Student: The target is a Streptomyces protein of peptidase inhibitor family I36.

Target sequence: MALLPTPANAAASAWSCPVGDFCAYTGDNGAGSRCNWTGDDPDWTNGLIVCGWAAGTRVQSVFNNGTTGAPVSAYTATSYGGTKVFCLARGSQLNLSGVGTYLRSHTWDC

Starting nanobody, numbered sequentially like the target: QVQLVESGGGLVQVGGSLRLSCVVSGSDFSIYFVGWYRQAPGKRREMVADISGSGIPYYAGSVKGRFTISRDNAKKTSYLQMNNVKPEDTGVYYCRLSRQRAYWGQGTQVTVSS

The two are predicted to dock like this:
């Protein structure tokens, strides 16, 4: 079996995110581990959807792959509390500054 | 078209109770988060409570233990039961329906007086 060209394809698909979803990643440029949501999540570490790395790992990049035109905002605390870190327009891919930040909630509104 | 109509707002005395209702039309209500937000003059709109389509509730810390959110998917209605109200609960309460975008009601005024 020859070596696959997977590294180049993986880099080209680094921002993998289901259509309609908001995605958060542990690496820059949509790399690393991913969590994704079709809807709001008032608590990334508990409740309906649990993002398994969110409690211990900073978010480095995010992608609004939504289809409705709505922006996404994300927060450092649960229940949309703490600091609003961004208001991310539909279609936007963003690397967070510095070493990234811990996020705990997001909503499809700003 | 999606419409959200809040009702039940009004004047309530400190320590009293009030129940808000939000009736939704024009959507498959059962797959959406429905929530209650409030805004006092000069402040940003803040989440009070949210409830998933399957009925998992979430509360802001300031209302936990005093307010209860519920939904009736058959009636496309969400309720916010407000107990032991405080002056800081005064504001316009908005119903919100959300899945990949948000829809908002017009709001209903709640005024807590002593």
């Amino acid at each position: 079996m020859a070596l696959l060209p997977t590294p180049a394809n993986a880099a080209a698909s680094a921002w993998s995110c289901p259509v309609g979803d908001f995605c958060a990643y542990t690496g820059d440029n949509g790399a690393g581990s991913r969590c994704n949501w079709t809807g709001d999540d008032p608590d990334w570490t508990n409740g309906l959807i649990v993002c398994g790395w969110a409690a211990g790992t900073r978010v480095q990049s995010v992608f609004n792959n939504g289809t409705t035109g709505a922006p996404v905002s994300a927060y450092t605390a649960t229940s949309y509390g703490g600091t609003k870190v961004f208001c991310l327009a539909r279609g936007s891919q963003l690397n967070l500054s510095g070493v990234g930040t811990y996020l705990r909630s997001h909503t499809w509104d700003c | 078209q999606v419409q959200l109509v809040e009702s039940g707002g009004g004047l309530v005395q400190v320590g009293g109770s009030l129940r808000l209702s939000c009736v939704v039309s024009g959507s498959d209500f059962s797959i959406y988060f429905v929530g209650w937000y409030r805004q006092a003059p000069g402040k940003r709109r803040e989440m009070v409570a949210d409830i998933s389509g399957s009925g998992i509730p979430y509360y802001a810390g300031s209302v936990k233990g005093r307010f209860t959110i519920s939904r009736d998917n058959a009636k496309k209605t969400s309720y916010l039961q407000m107990n032991n109200v405080k002056p800081e609960d005064t504001g316009v309460y908005y119903c919100r329906l959300s899945r990949q975008r948000a829809y908002w009601g017009q709001g209903t005024q709640v005024t807590v007086s002593s």

Tutor: Every structure and every effect on binding discussed here comes from computation, with no measurement behind it.

Student: The first step is Asp50His, in the nanobody's CDR2. What happens?

Tutor: It is computed to be favorable and becomes the incumbent, the best design so far. Asp50 rests on the target's Pro42 and hydrogen-bonds to Tyr80, but sits near the like charge of target Asp40. Histidine gives up that bond and packs against both Asp40 and Pro42, so relief of repulsion is a plausible cause. Other contacts shift too: binder Phe33 trades Pro42 for Gly39 and Leu48, while binder Tyr58 loses Gly47 and a hydrogen bond to the Leu48 backbone.

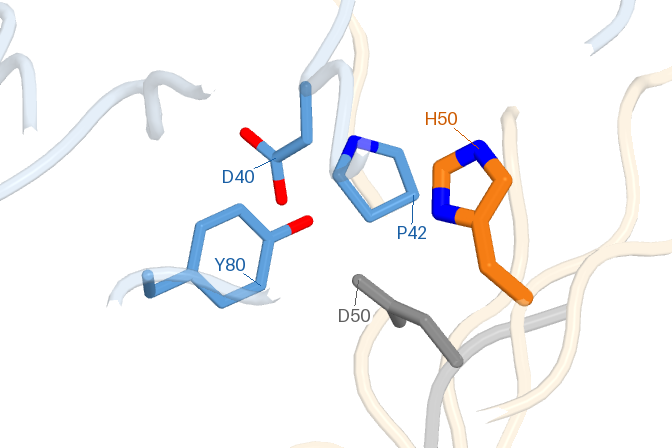
Asp50His is shown near target Asp40, Pro42 and Tyr80, with the old side chain gray, the new one orange and target residues blue. Only one of the repeated predictions is pictured each time, with dashes for its possible hydrogen bonds; a bond that most other predictions lack is treated as absent in the text.

Student: What about Ile56Thr, also in CDR2?

Tutor: Predicted affinity is about the same, so the incumbent keeps isoleucine. Both side chains lie against the target's Leu48. Threonine is smaller and more polar, but its methyl group may supply enough of that contact.

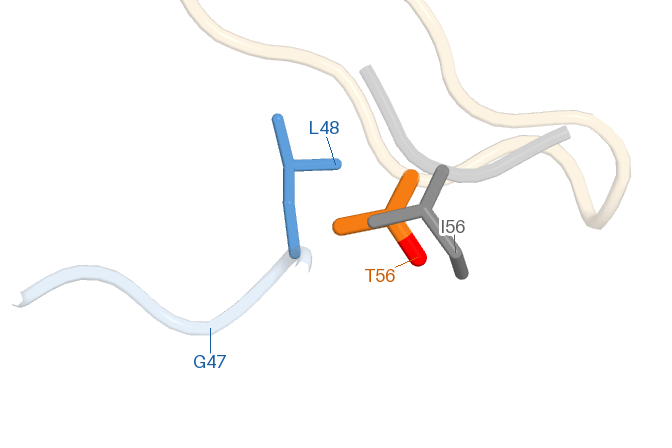
Ile56Thr is shown beside target Gly47 and Leu48.

Student: And Arg96Leu, in CDR3?

Tutor: That is expected to reduce affinity sharply, and it is dropped. Arg96 forms salt bridges with the target's Asp40 and Asp109. With leucine, the model finds no reliable binding arrangement. A hydrocarbon side chain cannot pair with either carboxylate, which suggests that this charge helps anchor the complex.

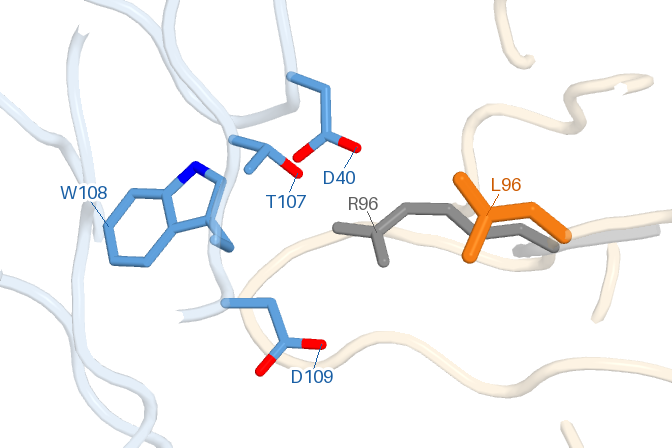
Arg96Leu is shown with target Asp40, Thr107, Trp108 and Asp109.

Student: Suppose Ser52Thr in CDR2 comes together with Arg96Ser, Ser98Asn and Gln100Glu in CDR3.

Tutor: The variant is far less likely to bind, by the model, and is discarded without a dependable complex to inspect. In the incumbent, Ser52 touches target Leu48, Ser98 hydrogen-bonds to Asp40, and Gln100 contacts Gly20, Thr38, Thr67, Thr68 and Trp108. Losing the Arg96 salt bridges while adding an acid probably suits this acidic surface poorly, but the four substitutions cannot be judged separately here.

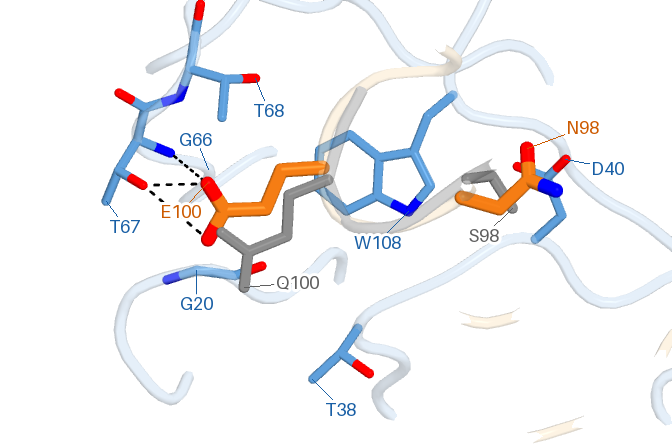
Gln100Glu and Ser98Asn are shown with target residues including Gly20, Thr38, Asp40 and Thr68.

Student: How does Ala102Lys fare, further along CDR3?

Tutor: The predicted effect is strongly negative, so alanine stays. It only grazes the target's Trp108 and Asp109. Lysine might seem a natural partner for that aspartate, yet the model can no longer place the nanobody with confidence. There may be too little room for a long side chain.

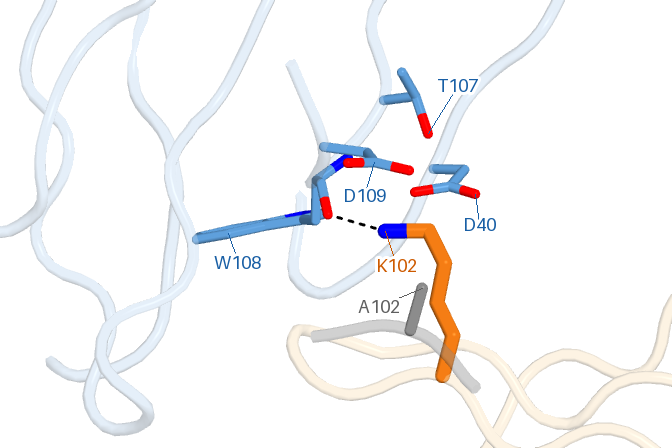
Ala102Lys is shown near target Asp40, Thr107, Trp108 and Asp109.

Student: Back in CDR2, what does Tyr58Arg do?

Tutor: Predicted affinity is much lower, and the substitution is set aside. Tyr58 packs against target Pro42 and Asp43 and hydrogen-bonds to the latter. Arginine could in principle pair with Asp43, but no convincing complex emerges. An aromatic ring against proline may matter more here than a complementary charge.

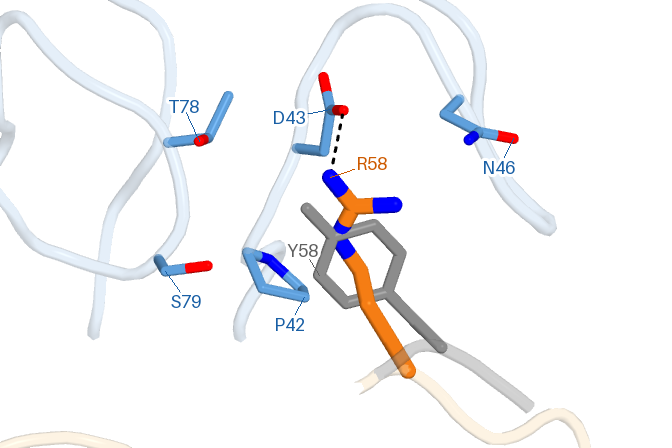
Tyr58Arg is shown with target residues including Pro42, Asp43 and Ser79.

Student: Next come Ser52Gly, Ser54Thr, Tyr58Phe and Ser98Arg, all at once.

Tutor: Together they are computed to be highly unfavorable, and none is kept. Binder Ser52 lies against target Leu48, which Ser54 just brushes. Phenylalanine lacks the hydroxyl for Tyr58's bond to Asp43, and arginine puts a bulky group where Ser98 meets Asp40. With the variant's placement uncertain, no single substitution can take the blame.

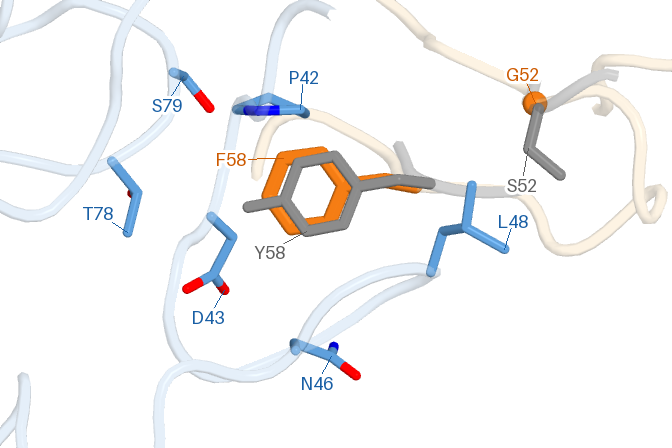
Tyr58Phe and Ser52Gly are shown with target residues including Pro42, Asp43 and Leu48.

Student: What about Ser98Lys on its own?

Tutor: It is expected to reduce affinity greatly, so serine remains. Ser98 both packs against the target's Asp40 and hydrogen-bonds to it, whereas the lysine variant has no trustworthy modelled position. Binder Arg96 already pairs with that aspartate, and a second long, positive side chain may crowd the site.

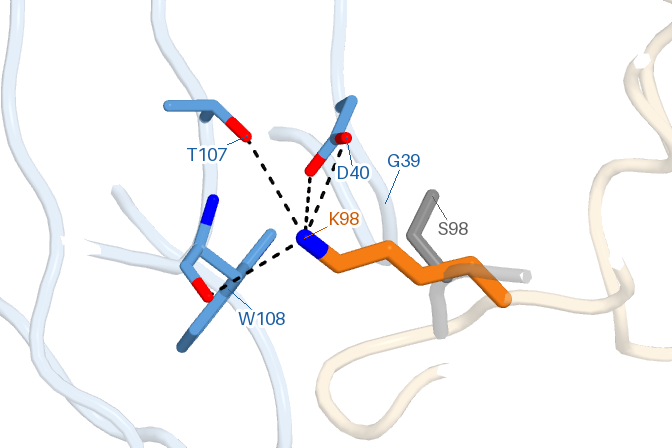
Ser98Lys is shown near target Gly39, Asp40, Thr107 and Trp108.

Student: And Gln100Arg, two residues along?

Tutor: Predicted affinity is much higher, making this the new incumbent. Arginine retains glutamine's packing against target Gly20, Thr38 and Trp108, along with the main-chain hydrogen bonds to Thr38 and Thr68. It gives up hydrogen bonds to Thr67 and the Gly20 backbone but forms a salt bridge with Asp21. Binder Ile56 also picks up target Gly47. The likeliest explanation is that arginine reaches an additional acid while the loop's backbone stays anchored.

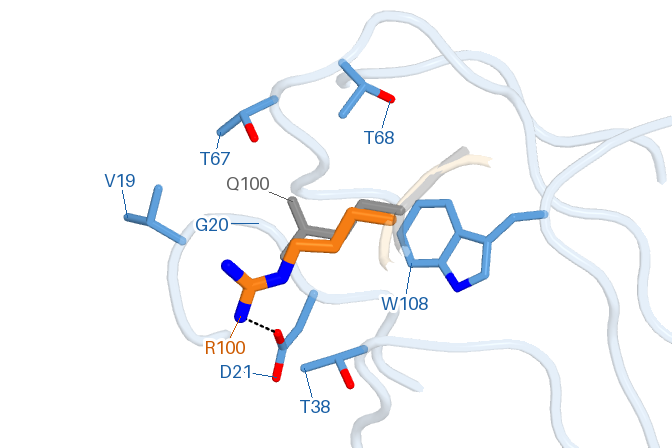
Gln100Arg is shown with target residues including Gly20, Asp21, Thr38 and Thr68.

Student: What follows from combining Tyr58Phe, Ser98Gly, Arg99Ser and Arg101Glu?

Tutor: By the model, that design is much less likely to bind, and the incumbent stands. The original residues all meet the target: Tyr58 at Pro42 and Asp43, Ser98 at Asp40, now through its backbone, Arg101 at Thr68, and Arg99 faintly at Thr38 and Gly39. The variant yields no credible complex. Removing two positive charges and adding a negative one could be responsible, as could a more flexible loop, but the causes are entangled.

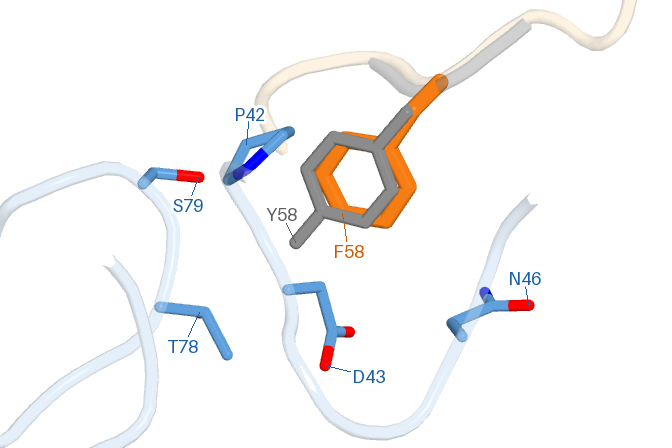
Tyr58Phe, laid onto the earlier design's pose, is shown with target residues including Pro42, Asp43 and Ser79.

Student: Turning to CDR1, what does Phe33Tyr do?

Tutor: The predicted effect is essentially neutral, and phenylalanine stays at this step. Either ring packs against the target's Gly39 and Leu48. The added hydroxyl finds no hydrogen-bond partner on the target, so the ring seems to do the work.

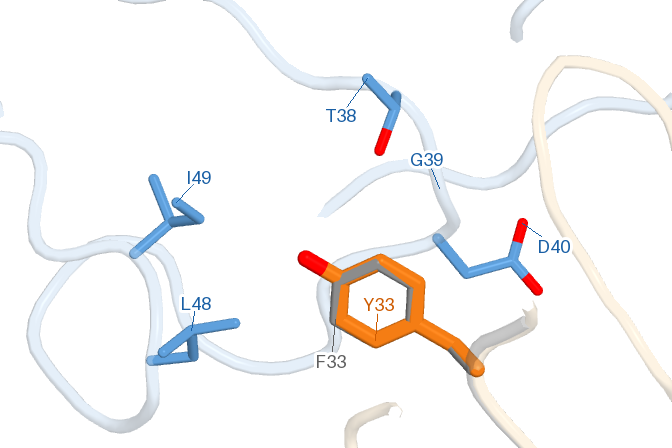
Phe33Tyr is shown with target residues including Gly39, Leu48 and Ile49.

Student: How about Arg101Asn, in CDR3?

Tutor: It is computed to be unfavorable and is not adopted. Both residues rest against target Thr68, so the contacts do not explain the difference. Arginine's longer side chain, or its positive charge near an acidic target, may contribute.

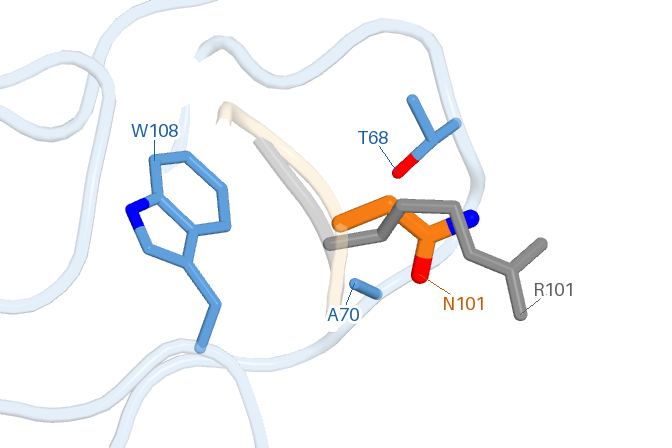
Arg101Asn is shown near target Thr68, Ala70 and Trp108.

Student: And Phe33Ala?

Tutor: Predicted affinity is far lower, so the ring is retained. Alanine makes no lasting contact with the target, leaving the packing on Gly39 and Leu48 unreplaced. Binder Tyr37 also loses target Tyr80, and binder Arg100 loses Trp108. Given that tyrosine is tolerated, a large ring here appears to help seat the wider interface.

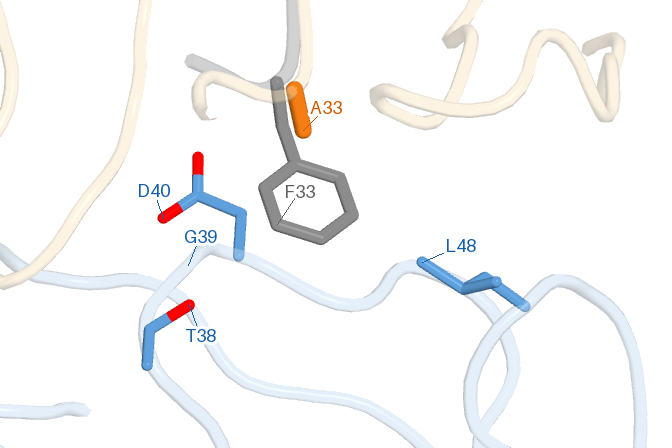
Phe33Ala is shown with target Thr38, Gly39, Asp40 and Leu48.

Student: What happens with Ser98Tyr?

Tutor: The predicted effect is severely negative, and tyrosine is rejected. Serine's close fit and hydrogen bond to the backbone of target Asp40 give way to a complex the model cannot settle. Tyrosine is uncharged and still has a hydroxyl, so bulk looks like the problem it shares with lysine.

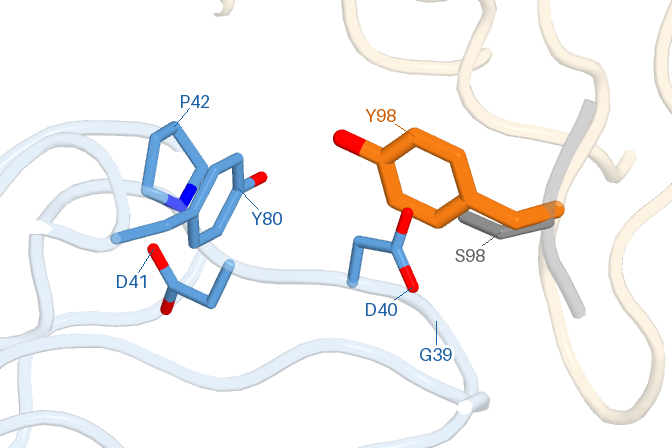
Ser98Tyr, laid onto the earlier design's pose, is shown with target residues including Gly39, Asp40 and Pro42.

Student: And Ser98Asn, this time alone?

Tutor: This too is expected to reduce affinity substantially, and serine stays. Asparagine does give a defined complex: it keeps the packing and backbone bond with target Asp40, adds a hydrogen bond to that side chain and touches Gly39. Those contacts do not account for the loss. Perhaps even a modest increase in size strains the fit.

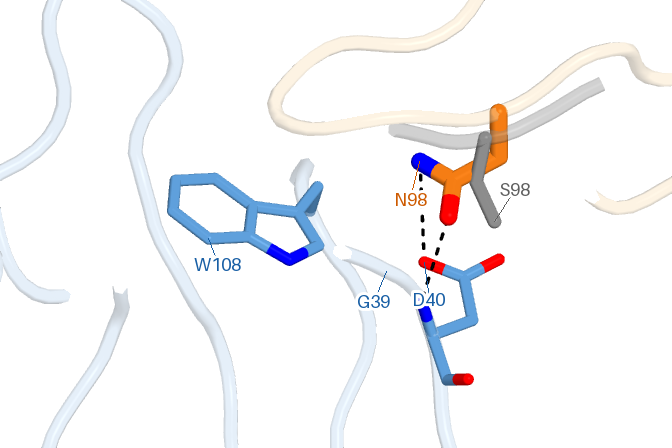
Ser98Asn is shown beside target Gly39, Asp40 and Trp108.

Student: What does Ser98Arg do by itself?

Tutor: It leaves the nanobody far less likely to bind, by the model, and is discarded. Serine's contacts with target Asp40 have no reliably modelled replacement. Every larger residue tried here fares badly, whether charged, aromatic or polar, which points to limited space. This substitution could also be enough to explain the earlier combination containing it.

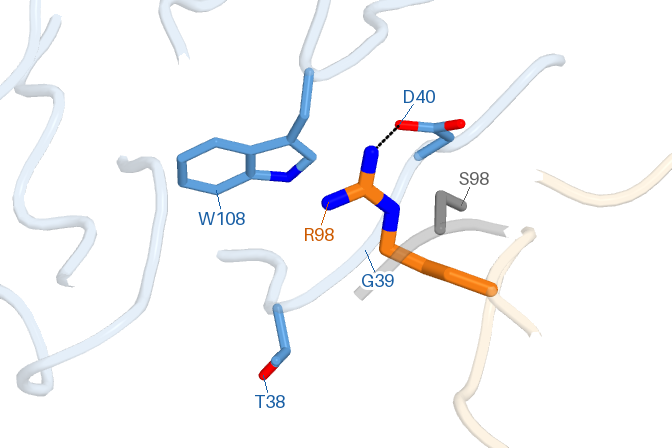
Ser98Arg is shown near target Thr38, Gly39, Asp40 and Trp108.

Student: Now take Ile31Arg and Phe33Tyr in CDR1, Ser54Asn in CDR2 and Arg99Tyr in CDR3.

Tutor: The set is expected to enhance affinity, and all four enter the incumbent. Tyr99 packs against target Thr38, where arginine only skimmed Thr38 and Gly39, and binder Tyr58 gains a hydrogen bond to target Ser79. Tyr33 keeps the contacts with Gly39 and Leu48, position 54 still only brushes Leu48, and neither residue at 31 engages the target steadily. The new contacts may help, but no substitution can be credited individually, and Phe33Tyr alone is neutral.

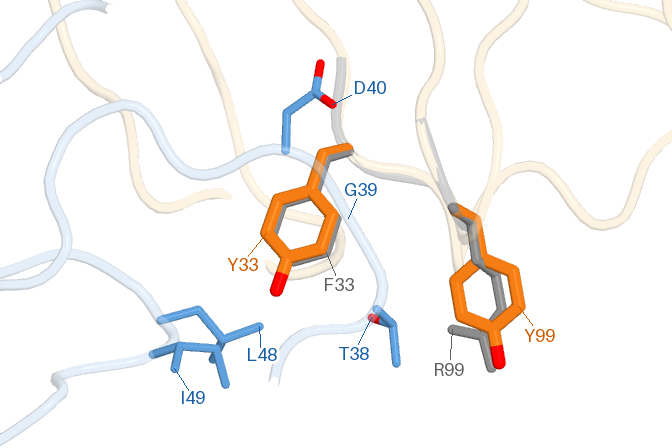
Phe33Tyr and Arg99Tyr are shown with target residues including Thr38, Gly39 and Leu48.

Student: What about Arg96Lys?

Tutor: Predicted affinity hardly changes, so the incumbent keeps arginine. Lysine preserves the salt bridges to target Asp40 and Asp109, and the binder's framework Trp104 gains a hydrogen bond to Asp109. Set beside the leucine result, this suggests that a long, positive side chain matters more than arginine specifically.

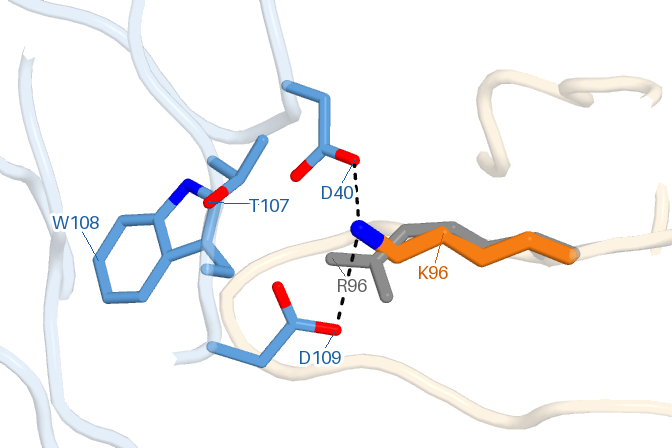
Arg96Lys is shown with target Asp40, Thr107, Trp108 and Asp109.

Student: Which design comes out best overall?

Tutor: The one carrying Ile31Arg, Phe33Tyr, Asp50His, Ser54Asn, Arg99Tyr and Gln100Arg. Its predicted affinity is much higher than the starting nanobody's, and its interface is modelled with confidence.

Its sequence is: QVQLVESGGGLVQVGGSLRLSCVVSGSDFSRYYVGWYRQAPGKRREMVAHISGNGIPYYAGSVKGRFTISRDNAKKTSYLQMNNVKPEDTGVYYCRLSYRRAYWGQGTQVTVSS

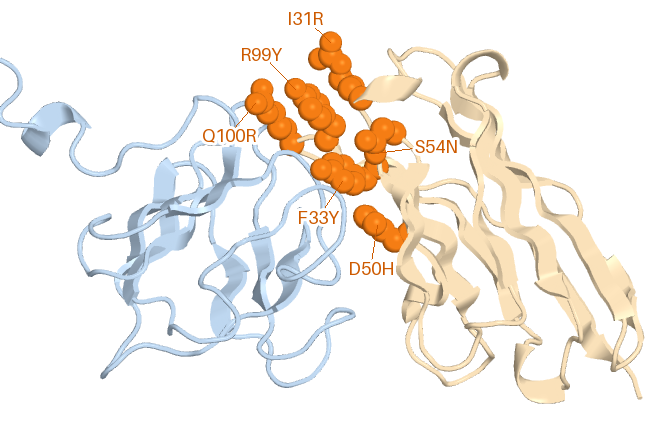
The whole final complex is shown with the target pale blue, the binder pale orange and side chains that differ from the start as orange spheres.

Student: So what does this target want from a binder?

Tutor: The predictions favor positive charge placed where it can reach the target's acids: arginine or lysine at binder position 96 for Asp40 and Asp109, and arginine at 100 for Asp21, with the main chain there bonded to Thr38 and Thr68. They prefer histidine to aspartate at 50, beside Asp40, and arginine to asparagine at 101.

Around those charges, they favor packing against the target's loops. That means phenylalanine or tyrosine at 33 for Gly39 and Leu48, and tyrosine at 58 for Pro42 and Asp43. Position 56 accepts isoleucine or threonine, while tyrosine at 99 has support only as part of a combination.

The predictions argue against enlarging Ser98, stripping the charge from 96 or removing the ring at 33. A nearby aspartate is also not reason enough to add a positive residue: at 58, 98 and 102, doing so is computed to be strongly unfavorable, probably because the side chain must fit as well as complement the charge.